Mutating an antibody Fv against a MaoC-like domain-containing protein

The target is a bacterial MaoC-like domain-containing protein: MNTDELYYEDVEIGDEIESIERTVSLEQVRVFLAIRGGVKEPSRFTDEAHAKSEGLPYAIVPGALNSAMLAQLLTSWSPTVYLKKFEVSFRRPVPHNTELELKGVITAKQVVDDEPQVDCDVFIESEEGTVHVIGHATVVLPMQSD

The starting Fv, numbered sequentially along each chain: VH: QVQLQESGAEVMKPGASVKISCKATGYTDTDYYMEWMKQRPGGGLEYIGEIDAEYDVTYYNEKFKGKATFTADTSSNTAYMQLSSLTSEDSAVYYCARVHSKGEYWGQGTTLTVSS VL: DIELTQSPATLSVTPGDSVSLSCRASQSVLSLLHWYQQKSHEPPRLLIKYAFRLMSGIPSRFSGSGSGTDFTLSINSVETEDFGMYFCGQDTTLALTFGGGTKLEIK

Folding the sequences together gives this model.
């Protein structure tokens, strides 16, 4: 765990964000849903037969949980990172109990109205490298020179 | 260490069907996608589709719906692609692959020649 | 489907030249654009993943740049083993798609 503050000057286009490994269980899905106000079960998030009746291949990790995990990748990158923009697109549904890797790469840097911004692409991949979720984020990092 | 071994070259007549196999070895786990690609002589790669062998879920590129059919035998770590109603346009090298995965792997290619 | 357009179609160079190969996507693929090398009678070999990431075992004379729709593969000081076909590929959506390729050949 890096406790040093990350500055705008410390990152370059093409740098990779330190990855995070995750597995999401049914219990974790239920906890997440309960915090979000609950969901009527059976649902596509909790029950395989129900998911299949809706045309899905299996019970899936909720999109909002996928987004939260990718946001955590960014916030774990530095204690002072500010997430300004965050968009996520879902390519393949994420099954429960699959080993996942959360990854990111820096794609642009710019200072806009004195605000140091860094653009990142972020991904949820299976252990085998299959891309399930993609996202694009803009974060703000502090300047070391001030 | 990880290897994808495809079945041998085929010479077929128009209208026939052919089944290409792809056996995976050197893996420690059985939960893999298998992608299939087509490459005509001097041409680029075309994605035919994929199978998720763990869940028996398939996706076919629209261009190949009705042409290609994927199956798998997870007990032998073997994926199959059947091509039906062959025409000269099906003459190509066919690859099984696990692209965009850790340690990306491709089969050696299966050459299919369809001629009258 | 996302169309990838590679240019030039053919690039004739002598060993030691530096070259750039272009790939343009019909819509944004973010950084999920990958570069492949294919030598005669061989399957493709992944060179660069995620526009920038040089794969293990690939010489440092190869580099990738770009994001969104415009991407470049650069080779500094081409060596004789570098001649062959180069493809870009994307996996932001199904179906996966590839560019038509750039042939790098000896002048």
């Amino acid at each position: 765990m890096n406790t040093d503050e990350l500055y705008y000057e410390d990152v370059e286009i093409g740098d990779e964000i330190e990855s995070i490994e995750r597995t999401v269980s049914l219990e974790q899905v239920r906890v997440f849903l309960a915090i979000r106000g609950g969901v009527k079960e059976p649902s596509r998030f909790t029950d395989e037969a129900h998911a299949k009746s809706e045309g899905l291949p299996y019970a899936i990790v909720p999109g909002a949980l996928n987004s939260a995990m990718l946001a955590q990748l960014l916030t774990s990158w530095s204690p002072t990172v500010y997430l300004k923009k965050f968009e996520v697109s879902f390519r393949r549904p994420v099954p429960h109990n699959t080993e996942l890797e959360l990854k990111g790469v820096i794609t642009a840097k710019q200072v806009v109205d004195d605000e140091p911004q860094v653009d990142c692409d972020v991904f949820i991949e299976s252990e085998e490298g299959t891309v399930h979720v993609i996202g694009h984020a803009t974060v703000v990092l502090p300047m070391q020179s001030d | 260490q990880v290897q994808l071994q495809e079945s041998g070259a085929e010479v077929m007549k128009p209208g026939a069907s052919v089944k290409i196999s792809c056996k995976a070895t050197g893996y420690t786990d059985t939960d893999y996608y298998m992608e299939w690609m087509k490459q005509r002589p001097g041409g680029g790669l075309e994605y035919i589709g994929e199978i998720d062998a763990e869940y028996d879920v398939t996706y076919y590129n629209e261009k190949f719906k009705g042409k290609a059919t994927f199956t798998a035998d997870t007990s032998s770590n073997t994926a199959y692609m059947q091509l039906s109603s062959l025409t000269s346009e099906d003459s190509a090298v066919y690859y099984c692959a696990r692209v965009h995965s850790k340690g990306e792997y491709w089969g050696q290619g299966t050459t299919l020649t369809v001629s009258s | 489907d996302i169309e990838l357009t590679q240019s030039p179609a053919t690039l004739s160079v002598t060993p030691g030249d530096s070259v750039s190969l272009s790939c343009r996507a019909s819509q944004s693929v973010l950084s999920l654009l990958h570069w492949y090398q294919q030598k005669s009678h061989e399957p493709p070999r992944l060179l660069i993943k995620y526009a920038f990431r040089l794969m293990s075992g690939i010489p440092s004379r190869f580099s990738g740049s770009g994001s969104g729709t415009d991407f470049t593969l650069s080779i500094n000081s081409v060596e004789t083993e570098d001649f062959g076909m180069y493809f870009c590929g994307q996996d932001t959506t199904l179906a996966l798609t590839f560019g038509g390729g750039t042939k790098l050949e000896i002048k």

All structures and binding changes here are computed predictions, not measurements.

Candidate 1. In CDR-L1, VL L30 rests against target I134. Is VL L30N predicted to compromise binding relative to the starting design, which is the first template? Result: Yes, severely, so the template stays. The model cannot place this variant reliably. A polar amide is probably a poor substitute for leucine beside the greasy isoleucine side chain.

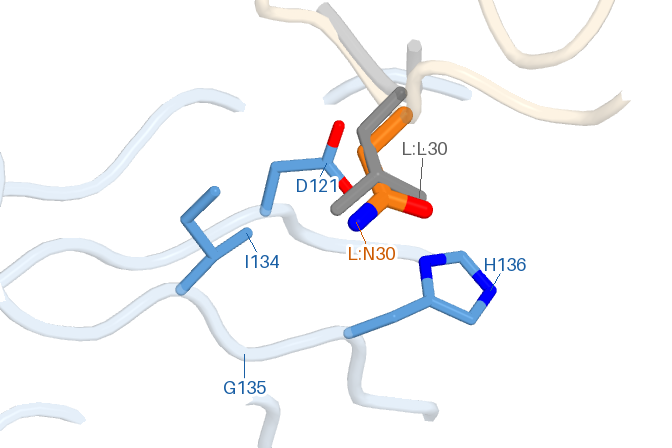
VL L30N near target D121, I134 and H136, with the old side chain gray, the new one orange and target residues blue. The close-ups each come from a single predicted structure, whose polar contacts are dashed; the description keeps to bonds found in a majority of the models.

Candidate 2. VH V99 in CDR-H3 has no stable target contact, while VL T92 in CDR-L3 touches target I134 and hydrogen-bonds to target R91 through backbone. Assess whether VH V99T/VL T92Y damages predicted binding. Result: It doesn't; predicted binding improves greatly, and this becomes the template. VL Y92 keeps the old contacts and adds packing and further hydrogen bonding with target R91, while VL L30 shifts from target I134 to H136. Tyrosine's broad ring and polar tip plausibly suit arginine. VH T99 still makes no lasting contact, but a contribution from it cannot be excluded.

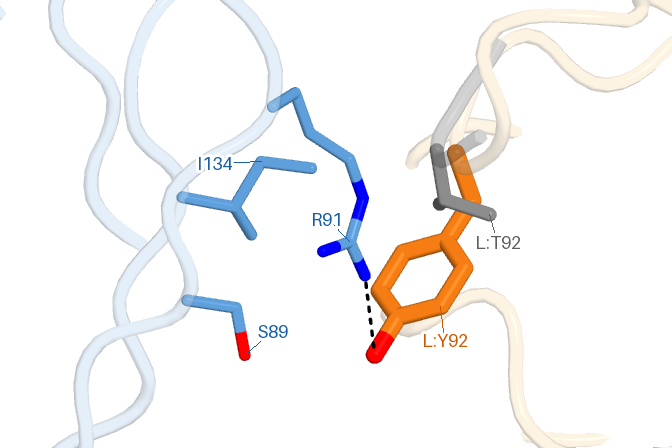
VL T92Y with target S89, R91 and I134.

Candidate 3. VH K102 in CDR-H3 hydrogen-bonds to the backbone of target E127, and VL S31 in CDR-L1 makes backbone and side-chain hydrogen bonds with target D121. Is VH K102F/VL S31R expected to bind less or more avidly than the template? Result: Far less avidly in the prediction, and it is discarded. No dependable pose emerges. Arginine complements aspartate in charge but may be too long for the serine's place, and phenylalanine cannot reproduce the lysine's hydrogen bond.

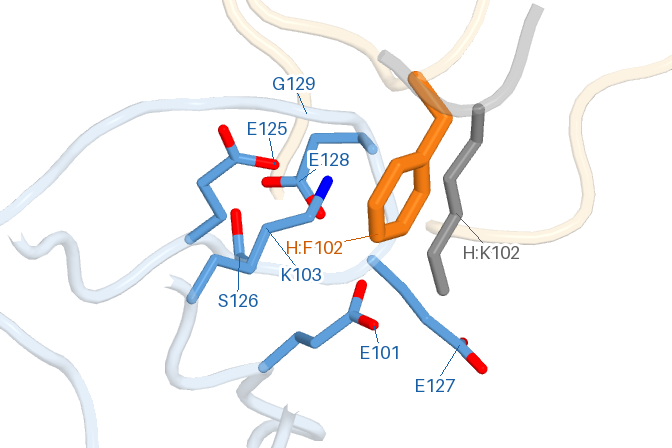
VH K102F among target E101, E125, E127 and E128.

Candidate 4. VL R53 in CDR-L2 forms a salt bridge with target E16 but lies near the like-charged target K103. VL T93 in CDR-L3 only grazes target R91. Is VL R53K/T93S likely to strengthen modelled binding? Result: Yes, likely, and both mutations enter the template. VL K53 loses the salt bridge and remains near target K103, while VL S93 still grazes target R91. An unfavorable approach of VH D29 to target E127 disappears, but the contacts do not clearly explain the gain.

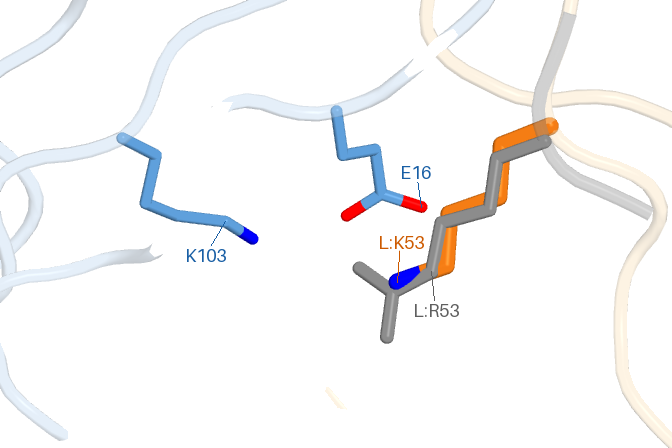
VL R53K with target E16 and K103.

Candidate 5. In CDR-H3, VH H100 brushes target R92 and the E128–T130 loop, and VH S101 shares a backbone hydrogen bond with target E128. Is predicted binding lost with VH H100S/S101Y? Result: Yes, predicted binding declines, and the template is kept. VH S100 now meets target E128, and VH Y101 reaches target E101 and K103. VH K102 loses its salt bridge to target E101 and its backbone bond to E128. The changed sizes may pull CDR-H3 out of register with the target loop.

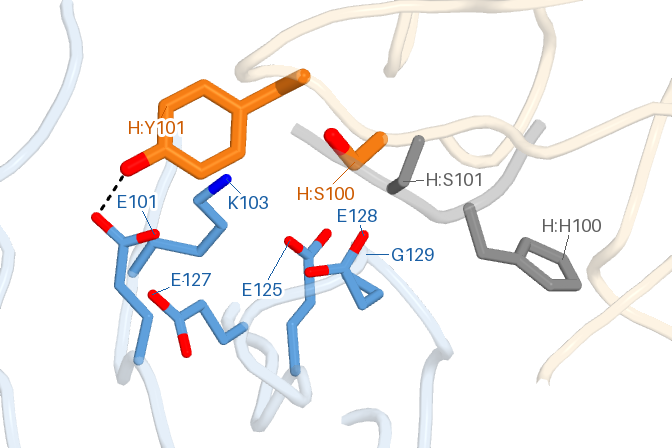
VH H100S/S101Y near target E101, K103 and E128, with the old binder laid onto the new pose.

Candidate 6. In CDR-H2, VH Y55 lies against target Y58 and P95 and hydrogen-bonds to T98, while VH V57 contacts target P57. Does VH Y55W/V57W compromise computed binding relative to the template? Result: Yes, badly, and neither mutation is kept. VH W55 retains the packing but not the hydrogen bond, VH W57 meets target R92 instead of P57, and VL F52 loses target V105. The paired indoles are probably too bulky to seat the Fv as before.

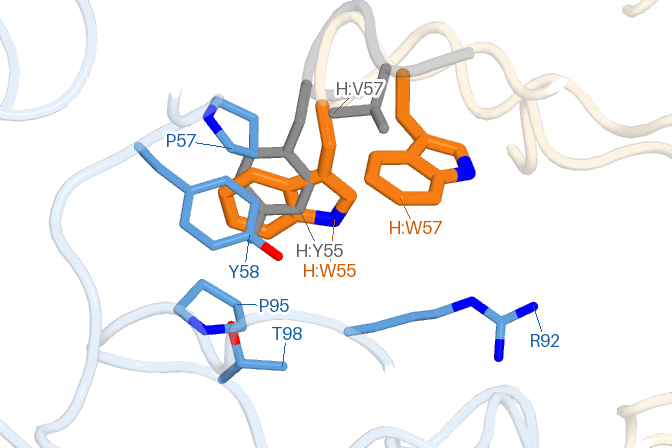
VH Y55W/V57W with target P57, Y58, R92, P95 and T98.

Candidate 7. VH Y55 contacts target Y58, P95 and T98, and VL F52 in CDR-L2 covers target I13, G14, V105 and T107. Assess whether VH Y55F/VL F52Q damages predicted binding. Result: It does; predicted binding suffers heavily, and the template stands. The model finds no trustworthy arrangement. Glutamine would cover that largely nonpolar patch poorly, which may matter more than the missing tyrosine hydroxyl, though the effects are not separated.

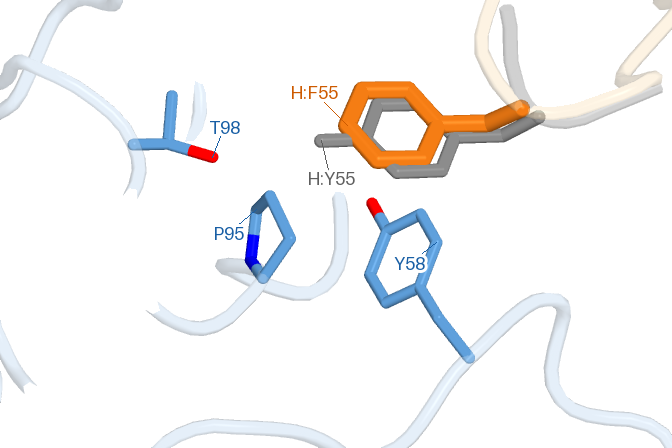
VH Y55F with target Y58, P95 and T98.

Candidate 8. VH D31 in CDR-H1 sits near the like-charged target E128, and VH Y55 spans target Y58, P95 and T98. Is VH D31S/Y55T expected to bind less or more avidly than the template? Result: Less avidly by prediction, so it is set aside. VH S31 just brushes target E128, and VH T55 touches target P57 and Y58 but misses P95 and T98. The tyrosine's lost reach seems to outweigh both the charge relief and new VH Y33 contacts with target R92 and T130.

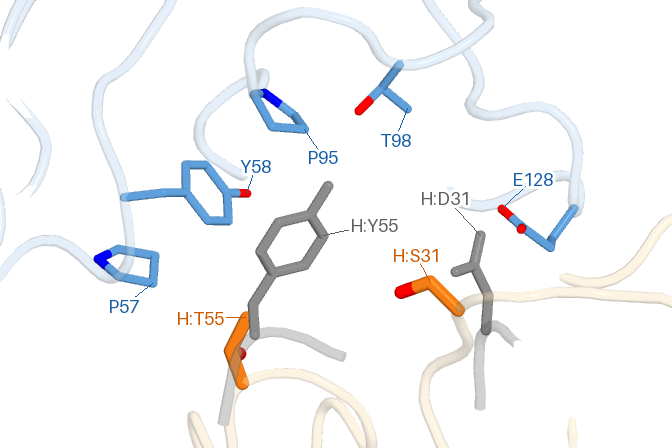
VH D31S/Y55T with target P57, Y58, P95, T98 and E128.

Candidate 9. VL D91 in CDR-L3 has no lasting contact with the target. Is VL D91E likely to strengthen modelled binding? Result: Yes, likely, and it joins the template. VL E91 rests against target V131, so the extra methylene probably helps by reaching a nonpolar surface. The gain comes although VH Y55 loses its hydrogen bond to target T98, and VL Y50 and Y92 lose packing with target F123 and R91, respectively.

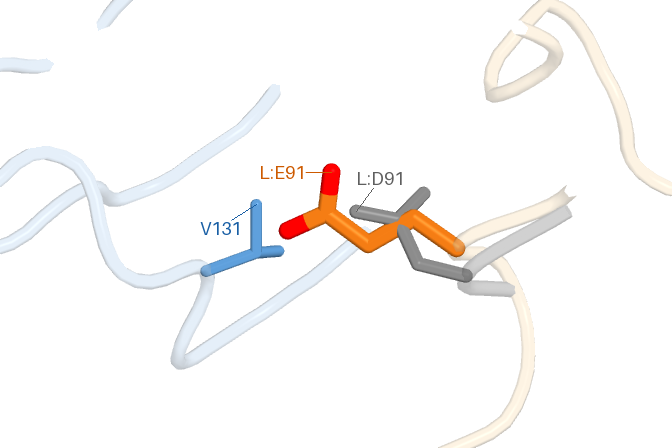
VL D91E with target V131.

Candidate 10. VH S101 and VL Y92 make backbone hydrogen bonds with target E128 and R91, respectively. Is predicted binding lost with VH S101D/VL Y92R? Result: Yes, predicted binding falls, and the template is unchanged. VH D101 only skims target E127 and E128, and VL R92 only skims target R91 and I134. VL E91 and S93 pick up backbone bonds to target R91, but VL L32 loses target V131. Each mutation puts a charge beside its own kind, so repulsion is a plausible cause.

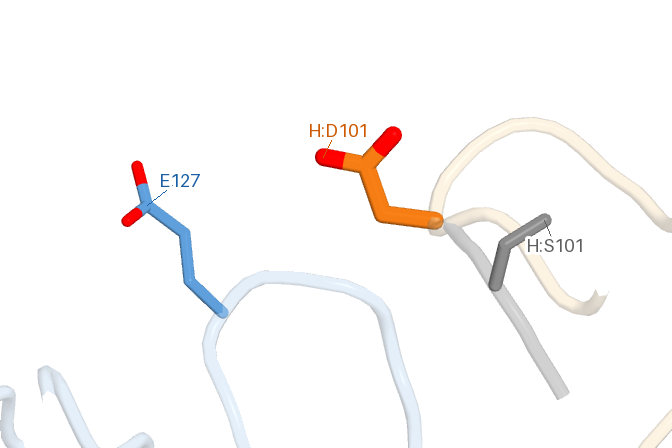
VH S101D near target E127, with the old binder laid onto the new pose.

Candidate 11. VH V57 touches target P57, and VL L94 in CDR-L3 lies along target R92. Does VH V57A/VL L94T compromise computed binding relative to the template? Result: Yes, it compromises the predicted binding and is dropped. VH A57 still meets target P57, and VL T94 switches to target R91. The smaller side chains may bury less nonpolar surface, a cost apparently not repaid by new CDR-H3 bonds to target E127 and G129.

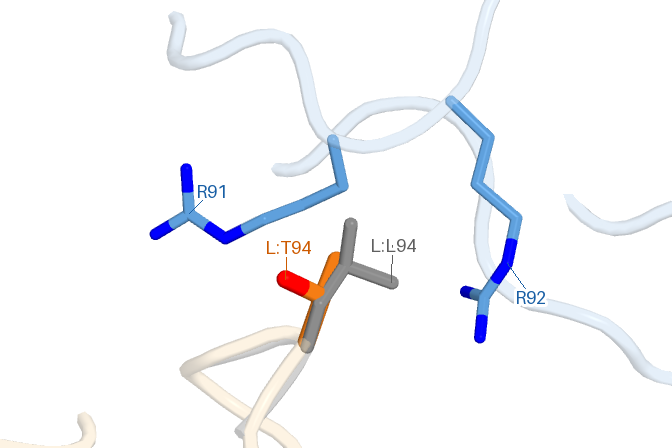
VL L94T from the pairing with VH V57A, beside target R91 and R92.

Candidate 12. VH D31 remains near target E128, and VL L94 contacts target R92. Assess whether VH D31K/VL L94T damages predicted binding. Result: It doesn't; predicted binding is about the same, and the template stays. VH K31 finds no steady partner, while VL T94 touches both target R91 and R92. This points to VH V57A as the liability in candidate 11, unless removing the aspartate's repulsion masks a cost of VL L94T here.

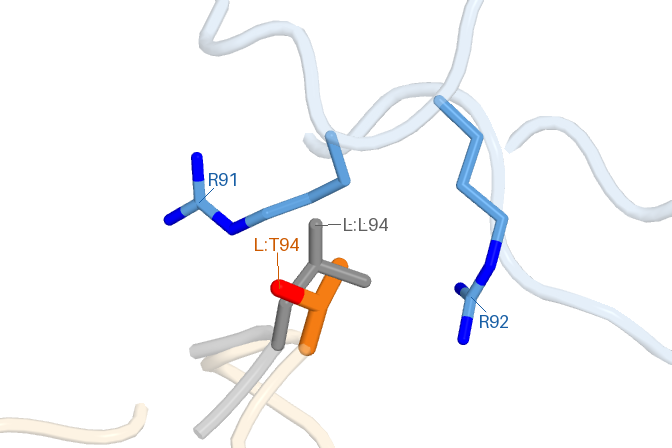
VL L94T from the pairing with VH D31K, beside target R91 and R92.

Candidate 13. In CDR-L2, VL Y50 leans on and hydrogen-bonds to target E125, and VL F52 covers target I13, G14 and V105. Is VL Y50D/F52W expected to bind less or more avidly than the template? Result: Much less avidly in the model, and it is rejected. VL D50 trades the hydrogen bond for a like-charge encounter with target E125, and VL W52 keeps target I13 and G14 but loses V105. Repulsion and a poorer ring fit may both contribute.

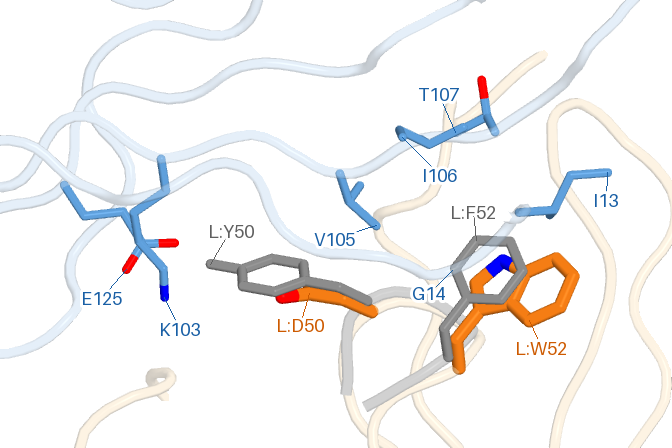
VL Y50D/F52W with target I13, G14, V105 and E125.

Candidate 14. VH D56 in CDR-H2 makes no steady contact, and VH K102 now only brushes target E101, E127 and E128. Is VH D56G/K102N likely to strengthen modelled binding? Result: No, it is probably neutral, and the template remains. Neither new residue engages the target consistently. The lysine thus looks dispensable, which casts suspicion on VL S31R in candidate 3, although phenylalanine at VH 102 could be harmful where asparagine is not.

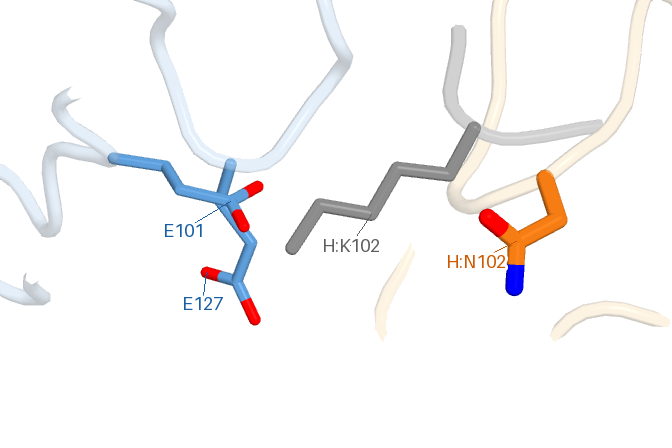
VH K102N with target E101 and E127.

Candidate 15. VL S31 hydrogen-bonds to target D121, and VL Y92 has a backbone bond to target R91. Is predicted binding lost with VL S31G/Y92F? Result: Yes, predicted binding drops sharply, and neither mutation is retained. The pose becomes uncertain. Both mutations remove a hydroxyl, and glycine may also loosen CDR-L1. Together with candidate 3, this suggests that serine suits target D121, though neither candidate isolates it.

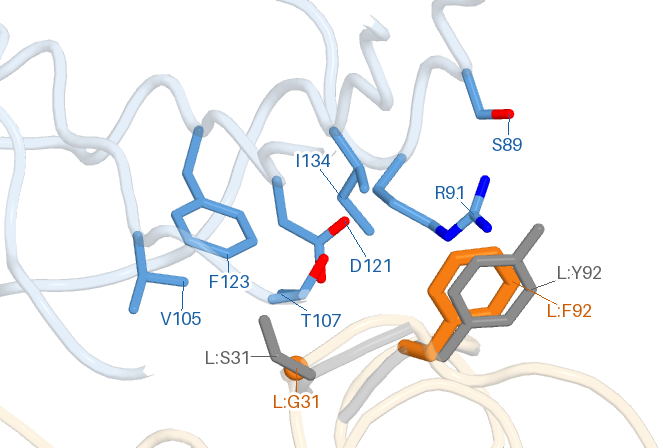
VL S31G/Y92F near target R91, D121 and I134, with the variant laid onto the earlier design's pose.

Candidate 16. VH S101 bonds to the backbone of target E128, and VL L32 in CDR-L1 nestles among target F123, V131 and I134. Does VH S101W/VL L32Y compromise computed binding relative to the template? Result: Yes, greatly, so the template holds. No reliable complex is predicted. Tyrosine may overfill the hydrophobic site that leucine occupies, and tryptophan may crowd the target loop.

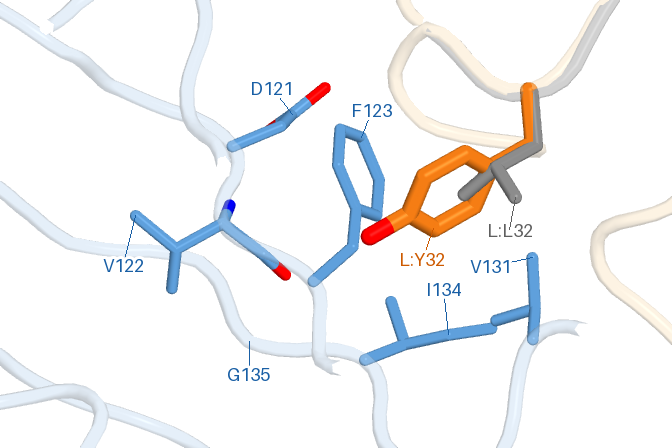
VL L32Y near target F123, V131 and I134, with the variant laid onto the earlier design's pose.

Candidate 17. VH V57 rests on target P57, and VL Y92 keeps its backbone bond to target R91. Assess whether VH V57S/VL Y92N damages predicted binding. Result: It does; predicted binding suffers greatly, and the pair is discarded. VH S57 hardly reaches target P57. VL N92 hydrogen-bonds to target R91, but VL L30 and L32 lose target D121 and V131, respectively. Hydrogen bonding alone apparently cannot make up for the lost bulk at these positions.

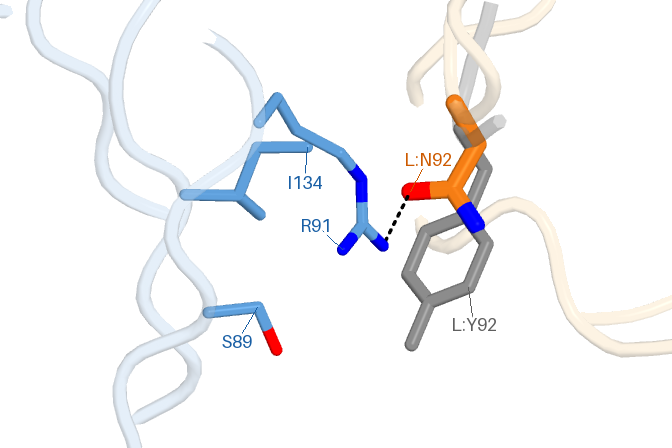
VL Y92N with target S89, R91 and I134.

The best design is candidate 9, which carries VH V99T and VL R53K/D91E/T92Y/T93S and is predicted to bind far better than the starting Fv: VH: QVQLQESGAEVMKPGASVKISCKATGYTDTDYYMEWMKQRPGGGLEYIGEIDAEYDVTYYNEKFKGKATFTADTSSNTAYMQLSSLTSEDSAVYYCARTHSKGEYWGQGTTLTVSS VL: DIELTQSPATLSVTPGDSVSLSCRASQSVLSLLHWYQQKSHEPPRLLIKYAFKLMSGIPSRFSGSGSGTDFTLSINSVETEDFGMYFCGQEYSLALTFGGGTKLEIK

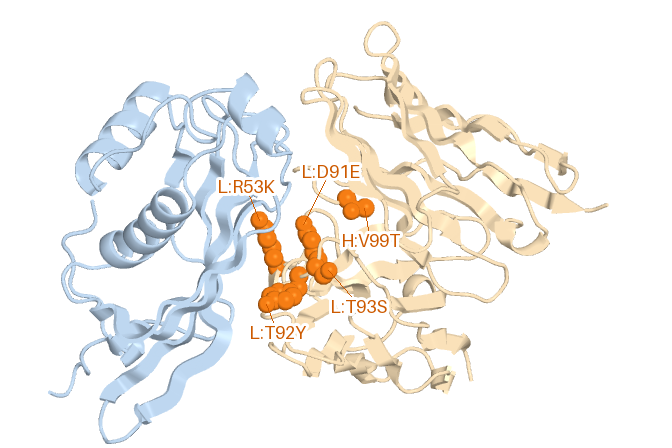
The whole final complex, with the target pale blue, the binder pale orange and side chains that differ from the start as orange spheres.

The predictions favor a binder whose VL covers the target's nonpolar strand surfaces: leucine at VL 30 beside target D121 and H136, leucine at VL 32 against F123, V131 and I134, phenylalanine at VL 52 over I13, G14 and V105, and glutamate rather than aspartate at VL 91 to reach V131. They also favor serine at VL 31 for target D121, tyrosine at VL 50 for E125 and tyrosine at VL 92 beside R91. In VH, they favor Y55 and V57 against target Y58, P95 and P57, and a small neutral residue at position 101 beside E128. The VH E50 salt bridge to target R92 persists but is untested, while VH 31, 56 and 102 look more tolerant.

Most of these preferences are inferred from paired mutations. The predictions disfavor small polar replacements for packing residues, oversized side chains in CDR-H2 or at VL 31, VL 32 and VH 101, acids facing target E125 or the E127–E128 loop, and a positive charge beside target R91.